User: The target is a G domain-containing protein from a Bacillota bacterium: MDEIIAVVGNCAAGKTTLVKNLNDLGYNARNVPQEHSEVRRLWKYKRPTVLVMLTCTFETACKRRPSFAWSEKQLQIQQQRLKFAREECDLLIITDPLSIDEVTQTVVDFLEKRSRANEQTNHS

The starting binder is a nanobody: QVQLVESGGGLVQPGGRLRLSCAASGFTFSGYLMQWYRQSPGTERELVAAITYGGRRKDYGDSVKGRFTISRDNAKTTVYLEMNSLKPEDTATYYCSAFFLSRDYWGRGTQVTVSS

The predicted pose of the binder on its target:
């Protein structure tokens, strides 16, 4: 498990919990606060082998964190800061209809699928 | 509903080239891993190429490295396999596959025949 997993996404998309779950399983994952940064590709500073992007709608963000004063305009600004991550990520997950366990399993299954592909293509 | 449709197969001479296309539909904003597999009669299905959603990672089977190139156009939801320097052993049915939300989806395949 030599993967270095960078996780990006808008607020309330599930990044913090996903990173915790992945690290509890023995992966090397970290939350990169790309949604708060004017650096186009902030995640690259960690030299990740995998870039995962999570996203959710404004409506879902409000439902997940109802005591926070959400601004749709602020979430749109976060999406602009995430433009390059969306274009360049290895895995994009829309988390609105998914539980955190389902999001975690989706990432795990993706990493396993890539690992098997590498063994078939690079292993002699 | 996810649907994959391959095209571009055919009969070519050794040393020739073909471009396969896979039109994908039924995805919404989620990223997906795209792969090409092939299988000829009497052999096991083998991975030919794979490409991640953003296209930054590409993997190839040893037998096709340097000859085949995978690419994707996410605006058109289409994946390509550029096949050059074709050999008779490349003769197979080529299948497009998507890995999406922990599930594999398959096209019906397109036949590539390389005949001397």
């Amino acid at each position: 498990m030599d993967e270095i997993i960078a996780v990006v996404g808008n607020c309330a998309a599930g990044k913090t919990t996903l990173v915790k779950n992945l690290n509890d399983l023995g992966y090397n994952a970290r939350n990169v606060p790309q949604e708060h940064s004017e650096v186009r590709r902030l995640w690259k500073y960690k030299r990740p082998t995998v870039l995962v992007m999570l996203t959710c709608t404004f409506e879902t963000a409000c439902k997940r964190r109802p005591s926070f004063a959400w601004s749709e305009k602020q979430l749109q600004i976060q999406q602009q800061r995430l433009k390059f991550a969306r274009e360049e990520c290895d895995l994009l997950i829309i988390t609105d209809p998914l539980s955190i366990d389902e999001v975690t399993q989706t990432v795990v299954d993706f990493l396993e699928k890539r690992s098997r592909a590498n063994e078939q293509t690079n292993h002699s | 509903q996810v649907q994959l449709v391959e095209s571009g197969g055919g009969l070519v001479q050794p040393g020739g080239r073909l471009r396969l296309s896979c039109a994908a539909s039924g995805f919404t904003f989620s990223g997906y891993l795209m792969q090409w597999y092939r299988q000829s009669p009497g052999t096991e299905r083998e991975l030919v190429a794979a490409i991640t959603y953003g296209g930054r990672r590409k993997d190839y089977g040893d037998s096709v490295k340097g000859r085949f190139t995978i690419s994707r156009d996410n605006a058109k939801t289409t994946v390509y396999l550029e096949m050059n320097s074709l050999k008779p052993e490349d003769t197979a049915t080529y299948y497009c596959s998507a890995f999406f939300l922990s599930r594999d989806y398959w096209g019906r395949g397109t036949q590539v025949t390389v005949s001397s």

Where do they meet?

Reply: The binder's CDR1 and CDR2 lie along the target's loop and strand from Cys89 to Leu92, while CDR3 meets the helix carrying Asp109 and Lys113. All structures and binding effects here are computed, not measured.

Numbering is sequential along each chain. Substitutions are in the binder, and the residues contacted are the target's. Each mutant is built on and compared with the reference, the best design so far.

User: Phe29 in CDR1 grazes Leu92 and Ile94. Verdict on Phe29 to Val?

Reply: Neutral, as predicted, so Phe29 stays. Valine packs against Ile94, perhaps making up for the lost ring.

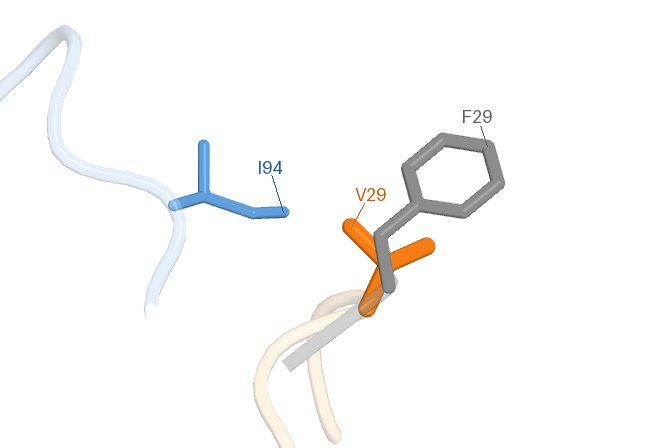
Phe29 to Val near Ile94, with the old side chain gray, the new one orange and target residues blue. Throughout, dashed lines are the polar contacts of just the one model drawn; some don't hold up in repeat predictions, and the text doesn't count them.

User: Thr52 in CDR2 hydrogen-bonds to Asp90, and Asp104 in CDR3 forms a salt bridge with Lys113. True or false: combining Phe29 to Val, Thr52 to Lys and Asp104 to Leu weakens binding.

Reply: True, predicted binding falls sharply, and no reliable pose emerges. Leucine cannot form the salt bridge and lysine may crowd position 52, but their effects cannot be separated.

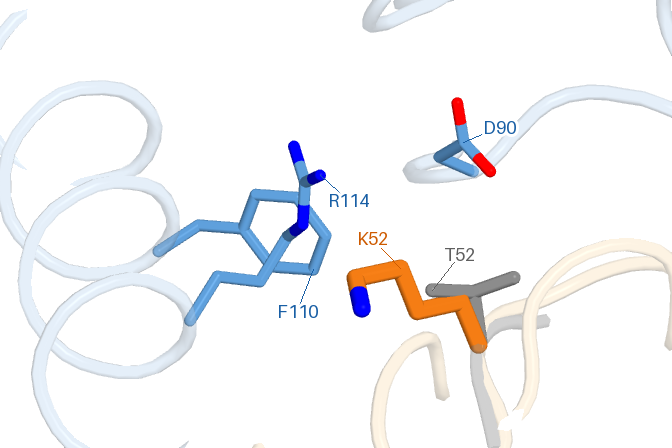
Thr52 to Lys, overlaid on the earlier pose, with Asp90, Phe110 and Arg114.

User: Ser30 in CDR1 brushes Leu92 and Ile94. Does binding rise after Ser30 to Gly?

Reply: Yes, it is predicted to rise, and this mutant becomes the reference. Glycine only grazes Leu92, so contacts don't explain the gain. Its flexibility may help the loop settle.

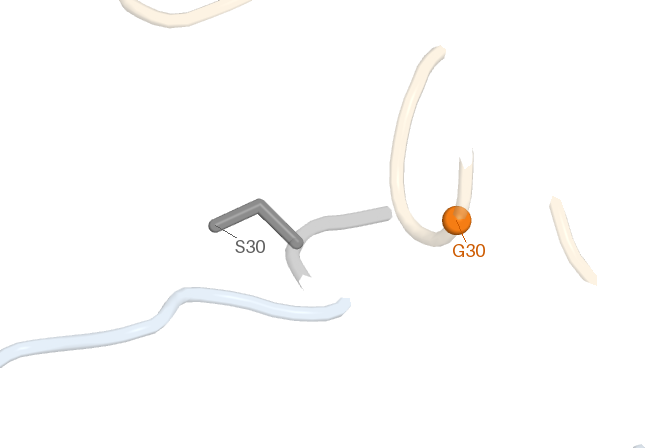
Ser30 to Gly, with the old binder overlaid on the new pose and no target residue close enough to draw.

User: Gly30 and Gly31 lightly touch Leu92, while Ser102 in CDR3 hydrogen-bonds to Asp109. Verdict on Gly30 to Leu, Gly31 to Pro and Ser102 to Gly together?

Reply: Strongly detrimental in the prediction, which finds no dependable pose. Proline lacks a backbone NH and glycine lacks serine's hydroxyl, so lost hydrogen bonding is plausible, though no single substitution can be blamed.

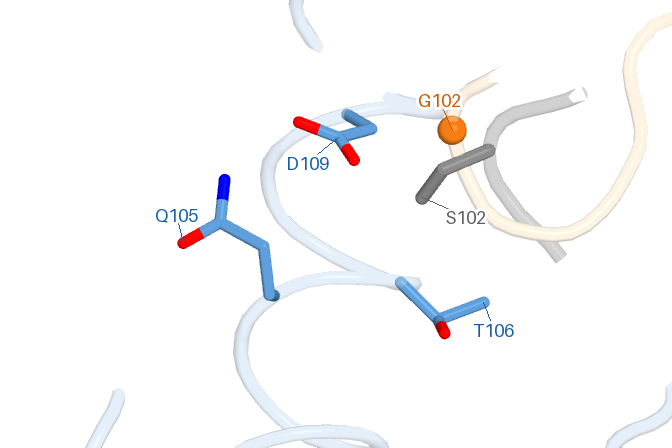
Ser102 to Gly, with Gln105, Thr106 and Asp109.

User: Thr52 packs against Asp90 as well as bonding to it. True or false: the Thr52 to Asn mutant binds less tightly.

Reply: True, far less tightly by prediction, with its pose uncertain. Asparagine is polar too, but its longer amide may not fit where the hydroxyl does.

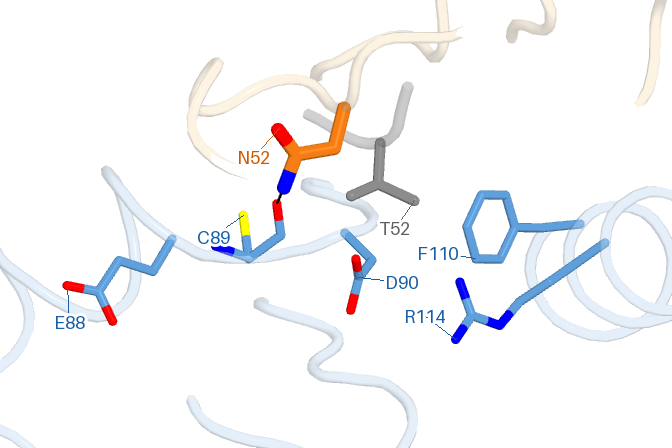
Thr52 to Asn, with Asp90, Phe110 and Arg114.

User: At that same Asp90 contact, does binding rise after Thr52 to Tyr?

Reply: No, computed binding falls steeply. The ring packs against Asp90, Phe110 and Arg114, but the hydrogen bond disappears. The binder's Arg56 also loses its salt bridge to Asp90 and its bond to the Pro48 backbone, suggesting that bulk disturbs CDR2.

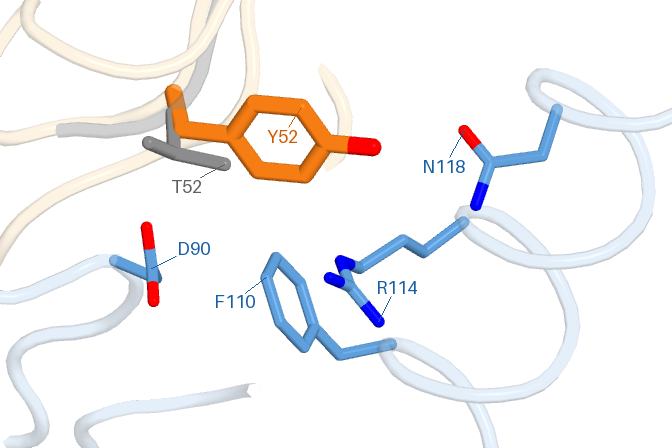
Thr52 to Tyr, with Asp90, Phe110, Arg114 and Asn118.

User: Tyr53 in CDR2 rests on Cys89 and Leu92 and bonds backbone to backbone with Asp90. Verdict on Tyr53 to Leu, together with Gly30 to Leu and Thr52 to Ser?

Reply: Predicted to be very detrimental, leaving no trustworthy pose. Losing the ring's packing could matter, but so could either other substitution.

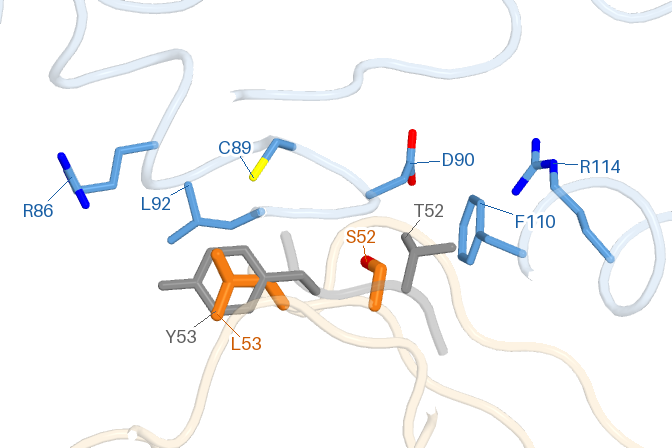
Tyr53 to Leu and Thr52 to Ser, with Cys89, Asp90 and Leu92.

User: Leu101 in CDR3 just reaches Leu98 and Thr106. True or false: Leu101 to Pro weakens binding.

Reply: True, modelled binding is much weaker and the pose is uncertain. Such light contacts hardly explain that, so proline's rigid backbone probably distorts CDR3.

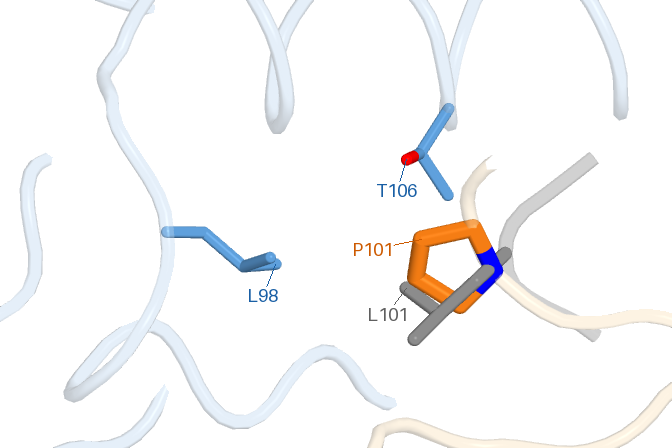
Leu101 to Pro, with Leu98 and Thr106.

User: In the current reference, Phe29 has no consistent target contact. Does binding rise after Phe29 to Tyr?

Reply: Yes, predicted binding rises, and the reference now carries Tyr29 alongside Gly30. Tyrosine only brushes Ile94, which leaves the gain largely unexplained.

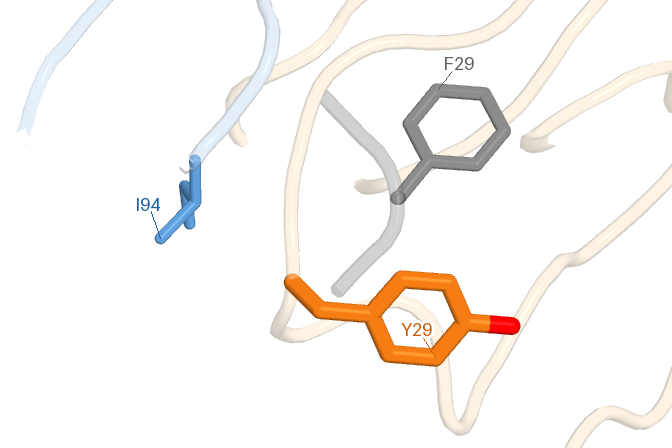
Phe29 to Tyr near Ile94, with the old binder overlaid on the new pose.

User: Thr52 still bonds to and packs against Asp90. Verdict on Thr52 to Ser alone?

Reply: Detrimental by prediction, though less so than the larger replacements. Serine keeps both interactions with Asp90. Threonine's extra methyl may fill space or hold the hydroxyl in position.

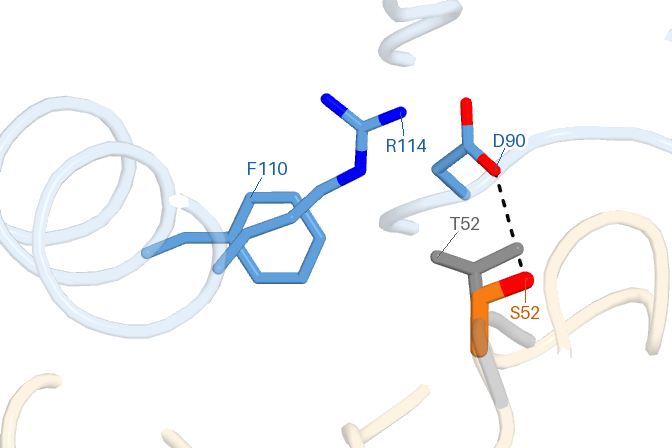
Thr52 to Ser, with Asp90, Phe110 and Arg114.

User: Ser102 packs against Asp109 and hydrogen-bonds to it. True or false: Ser102 to Gly alone weakens binding.

Reply: True, predicted binding is weaker. Glycine scarcely reaches Asp109, and new packing of the binder's Leu101 against Thr106 apparently cannot replace the hydrogen bond.

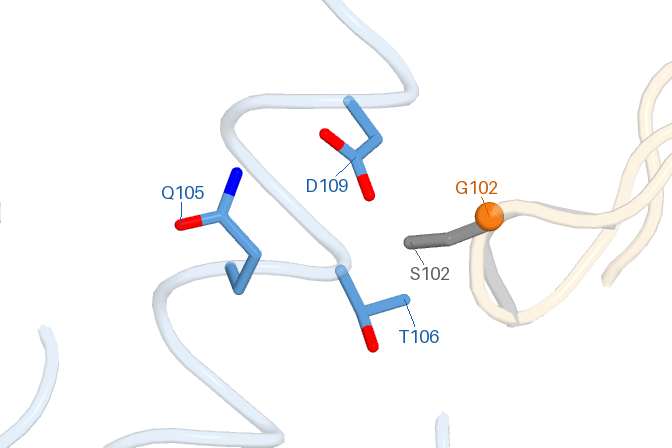
Ser102 to Gly, with Gln105, Thr106 and Asp109.

User: Leu33 in CDR1 packs against Phe110 and Lys113, Arg57 in CDR2 lies against the like-charged Arg114, and Phe100 in CDR3 has no lasting contact. Does binding rise after Leu33 to Tyr, Arg57 to His and Phe100 to Tyr?

Reply: Yes, it is expected to rise, and all three enter the reference. Tyr33 extends the packing to Arg114. His57 packs against Arg114 too and hydrogen-bonds to the Thr49 backbone, while Tyr100 makes no stable contact. Broader packing and less charge repulsion are likely reasons, but the credit cannot be divided.

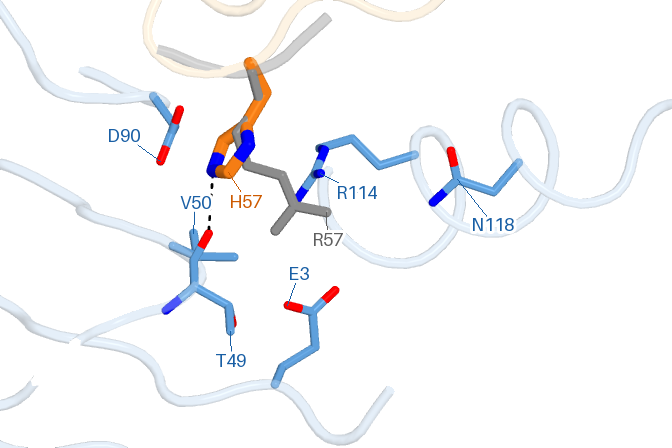
Arg57 to His, with Thr49, Asp90 and Arg114.

User: In this reference, Thr52 keeps its bond to Asp90. Verdict on Thr52 to Trp?

Reply: Severely detrimental in the model. Tryptophan contacts Val50, Asp90, Phe110 and Arg114 but forfeits the hydrogen bond, and the binder's Arg56 loses its Pro48 bond and its packing on Leu51 and Asp90. As with tyrosine, extra surface seems to cost the polar fit.

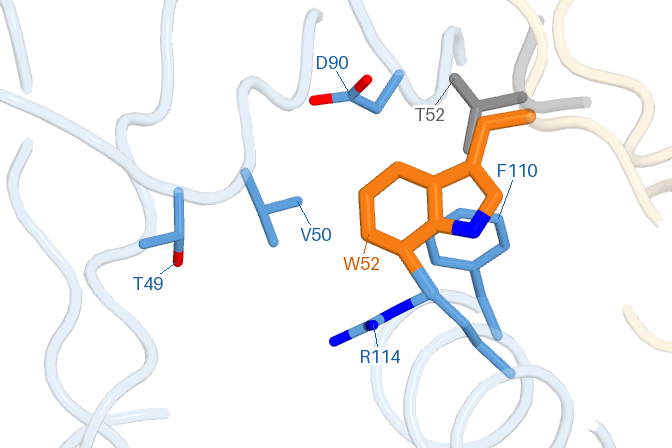
Thr52 to Trp, with Val50, Asp90, Phe110 and Arg114.

User: Ser102 likewise retains its bond to Asp109. True or false: Ser102 to Tyr weakens binding.

Reply: True, predicted binding drops greatly. The ring packs against the target's Glu102 instead of Asp109. Elsewhere, the binder's Tyr29 gains packing on Ile94 and its Arg56 leaves Leu51. Tyrosine's hydroxyl probably sits too far out to substitute for serine's.

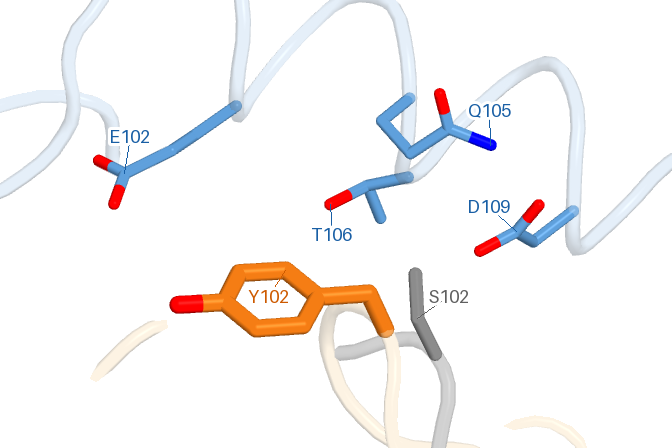
Ser102 to Tyr, with the target's Glu102, Thr106 and Asp109.

User: Tyr29 grazes Leu92 and Ile94, Tyr33 covers Phe110, Lys113 and Arg114, and His57 contacts Thr49 and Arg114. Does binding rise after Tyr29 to Phe, Tyr33 to Leu and His57 to Ser?

Reply: No, computed binding falls. Phe29 brushes Ile94, Leu33 packs only against Lys113, and Ser57 hydrogen-bonds to Arg114. The binder's Arg56 takes over the Thr49 bond but leaves Glu88. Reduced helix packing may contribute, as may undoing the earlier gain at position 29.

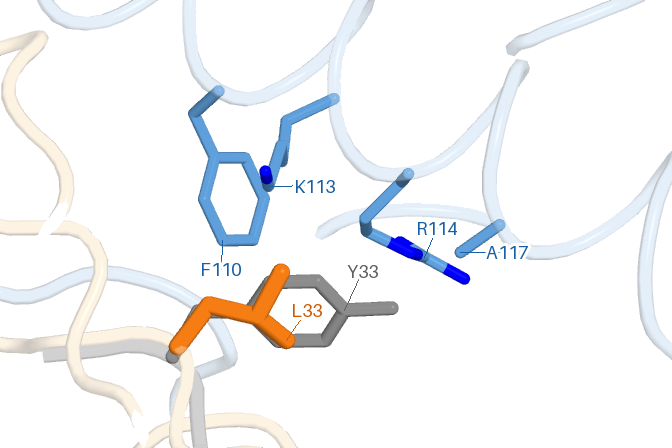
Tyr33 to Leu, with Phe110, Lys113 and Arg114.

User: Phe99 in CDR3 lies against Asp109, Phe110 and Lys113. Verdict on Phe99 to Asp?

Reply: Highly detrimental, the prediction says. Aspartate retains only the Lys113 packing, and the binder's Arg56 gains a Thr49 backbone bond while losing packing on Leu51 and Asp90. Replacing a broad nonpolar ring with a negative charge near Asp109 probably explains the loss.

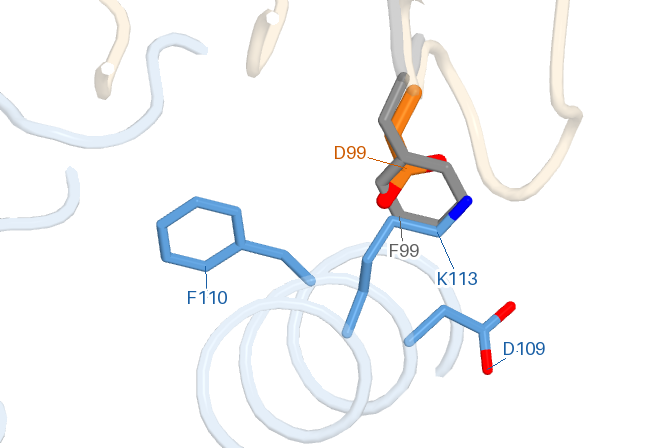
Phe99 to Asp, with Asp109, Phe110 and Lys113.

User: Gly31 forms a backbone hydrogen bond with Leu92. True or false: Gly31 to Val weakens binding.

Reply: True, modelled binding is far weaker, although valine keeps that bond and adds packing on Leu92. The binder's Asp62 gains contact with Ser124, and its Arg56 loses Leu51. These contacts don't clearly account for the drop, but a branched side chain may strain the loop.

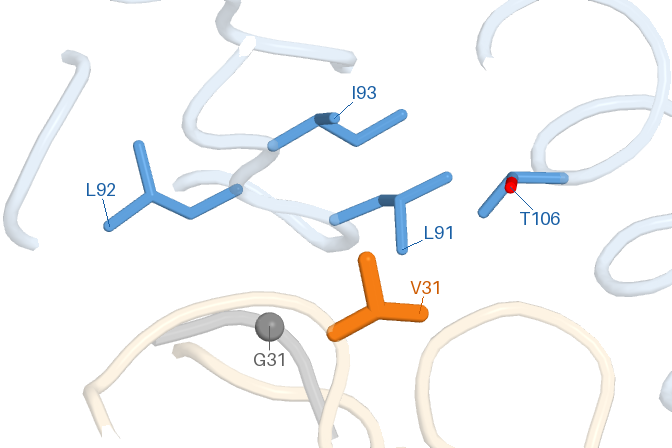
Gly31 to Val, with Leu91, Leu92, Ile93 and Thr106.

User: Which design is best overall?

Reply: The one carrying Phe29 to Tyr, Ser30 to Gly, Leu33 to Tyr, Arg57 to His and Phe100 to Tyr. It has a confidently modelled interface and is predicted to bind far better than the start.

Its sequence is: QVQLVESGGGLVQPGGRLRLSCAASGFTYGGYYMQWYRQSPGTERELVAAITYGGRHKDYGDSVKGRFTISRDNAKTTVYLEMNSLKPEDTATYYCSAFYLSRDYWGRGTQVTVSS

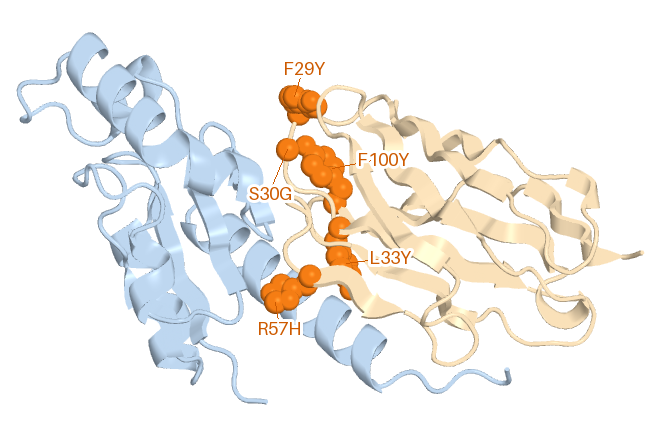
The final complex, with the target pale blue, the binder pale orange and side chains that differ from the start as orange spheres.

User: What does this target want from a binder?

Reply: The predictions favor backbone pairing from the binder's Gly31, Tyr53 and Gly54 to the target's Leu92, Asp90 and Cys89. Each of two target aspartates prefers a short hydroxyl partner: Thr52 for Asp90, and Ser102 for Asp109.

Against the helix, they favor an aromatic ring at binder position 99 and, with evidence only from combined substitutions, Tyr33 and His57. The binder's Arg56 and Asp104 supply salt bridges to Asp90 and Lys113, though neither is varied alone. At the edge, Tyr29 and Gly30 help for reasons that remain unclear.

They disfavor replacing Thr52, bulk at binder positions 31 and 102, proline at 101 and aspartate at 99. Extra packing does not appear to repay a lost hydrogen bond to either target aspartate.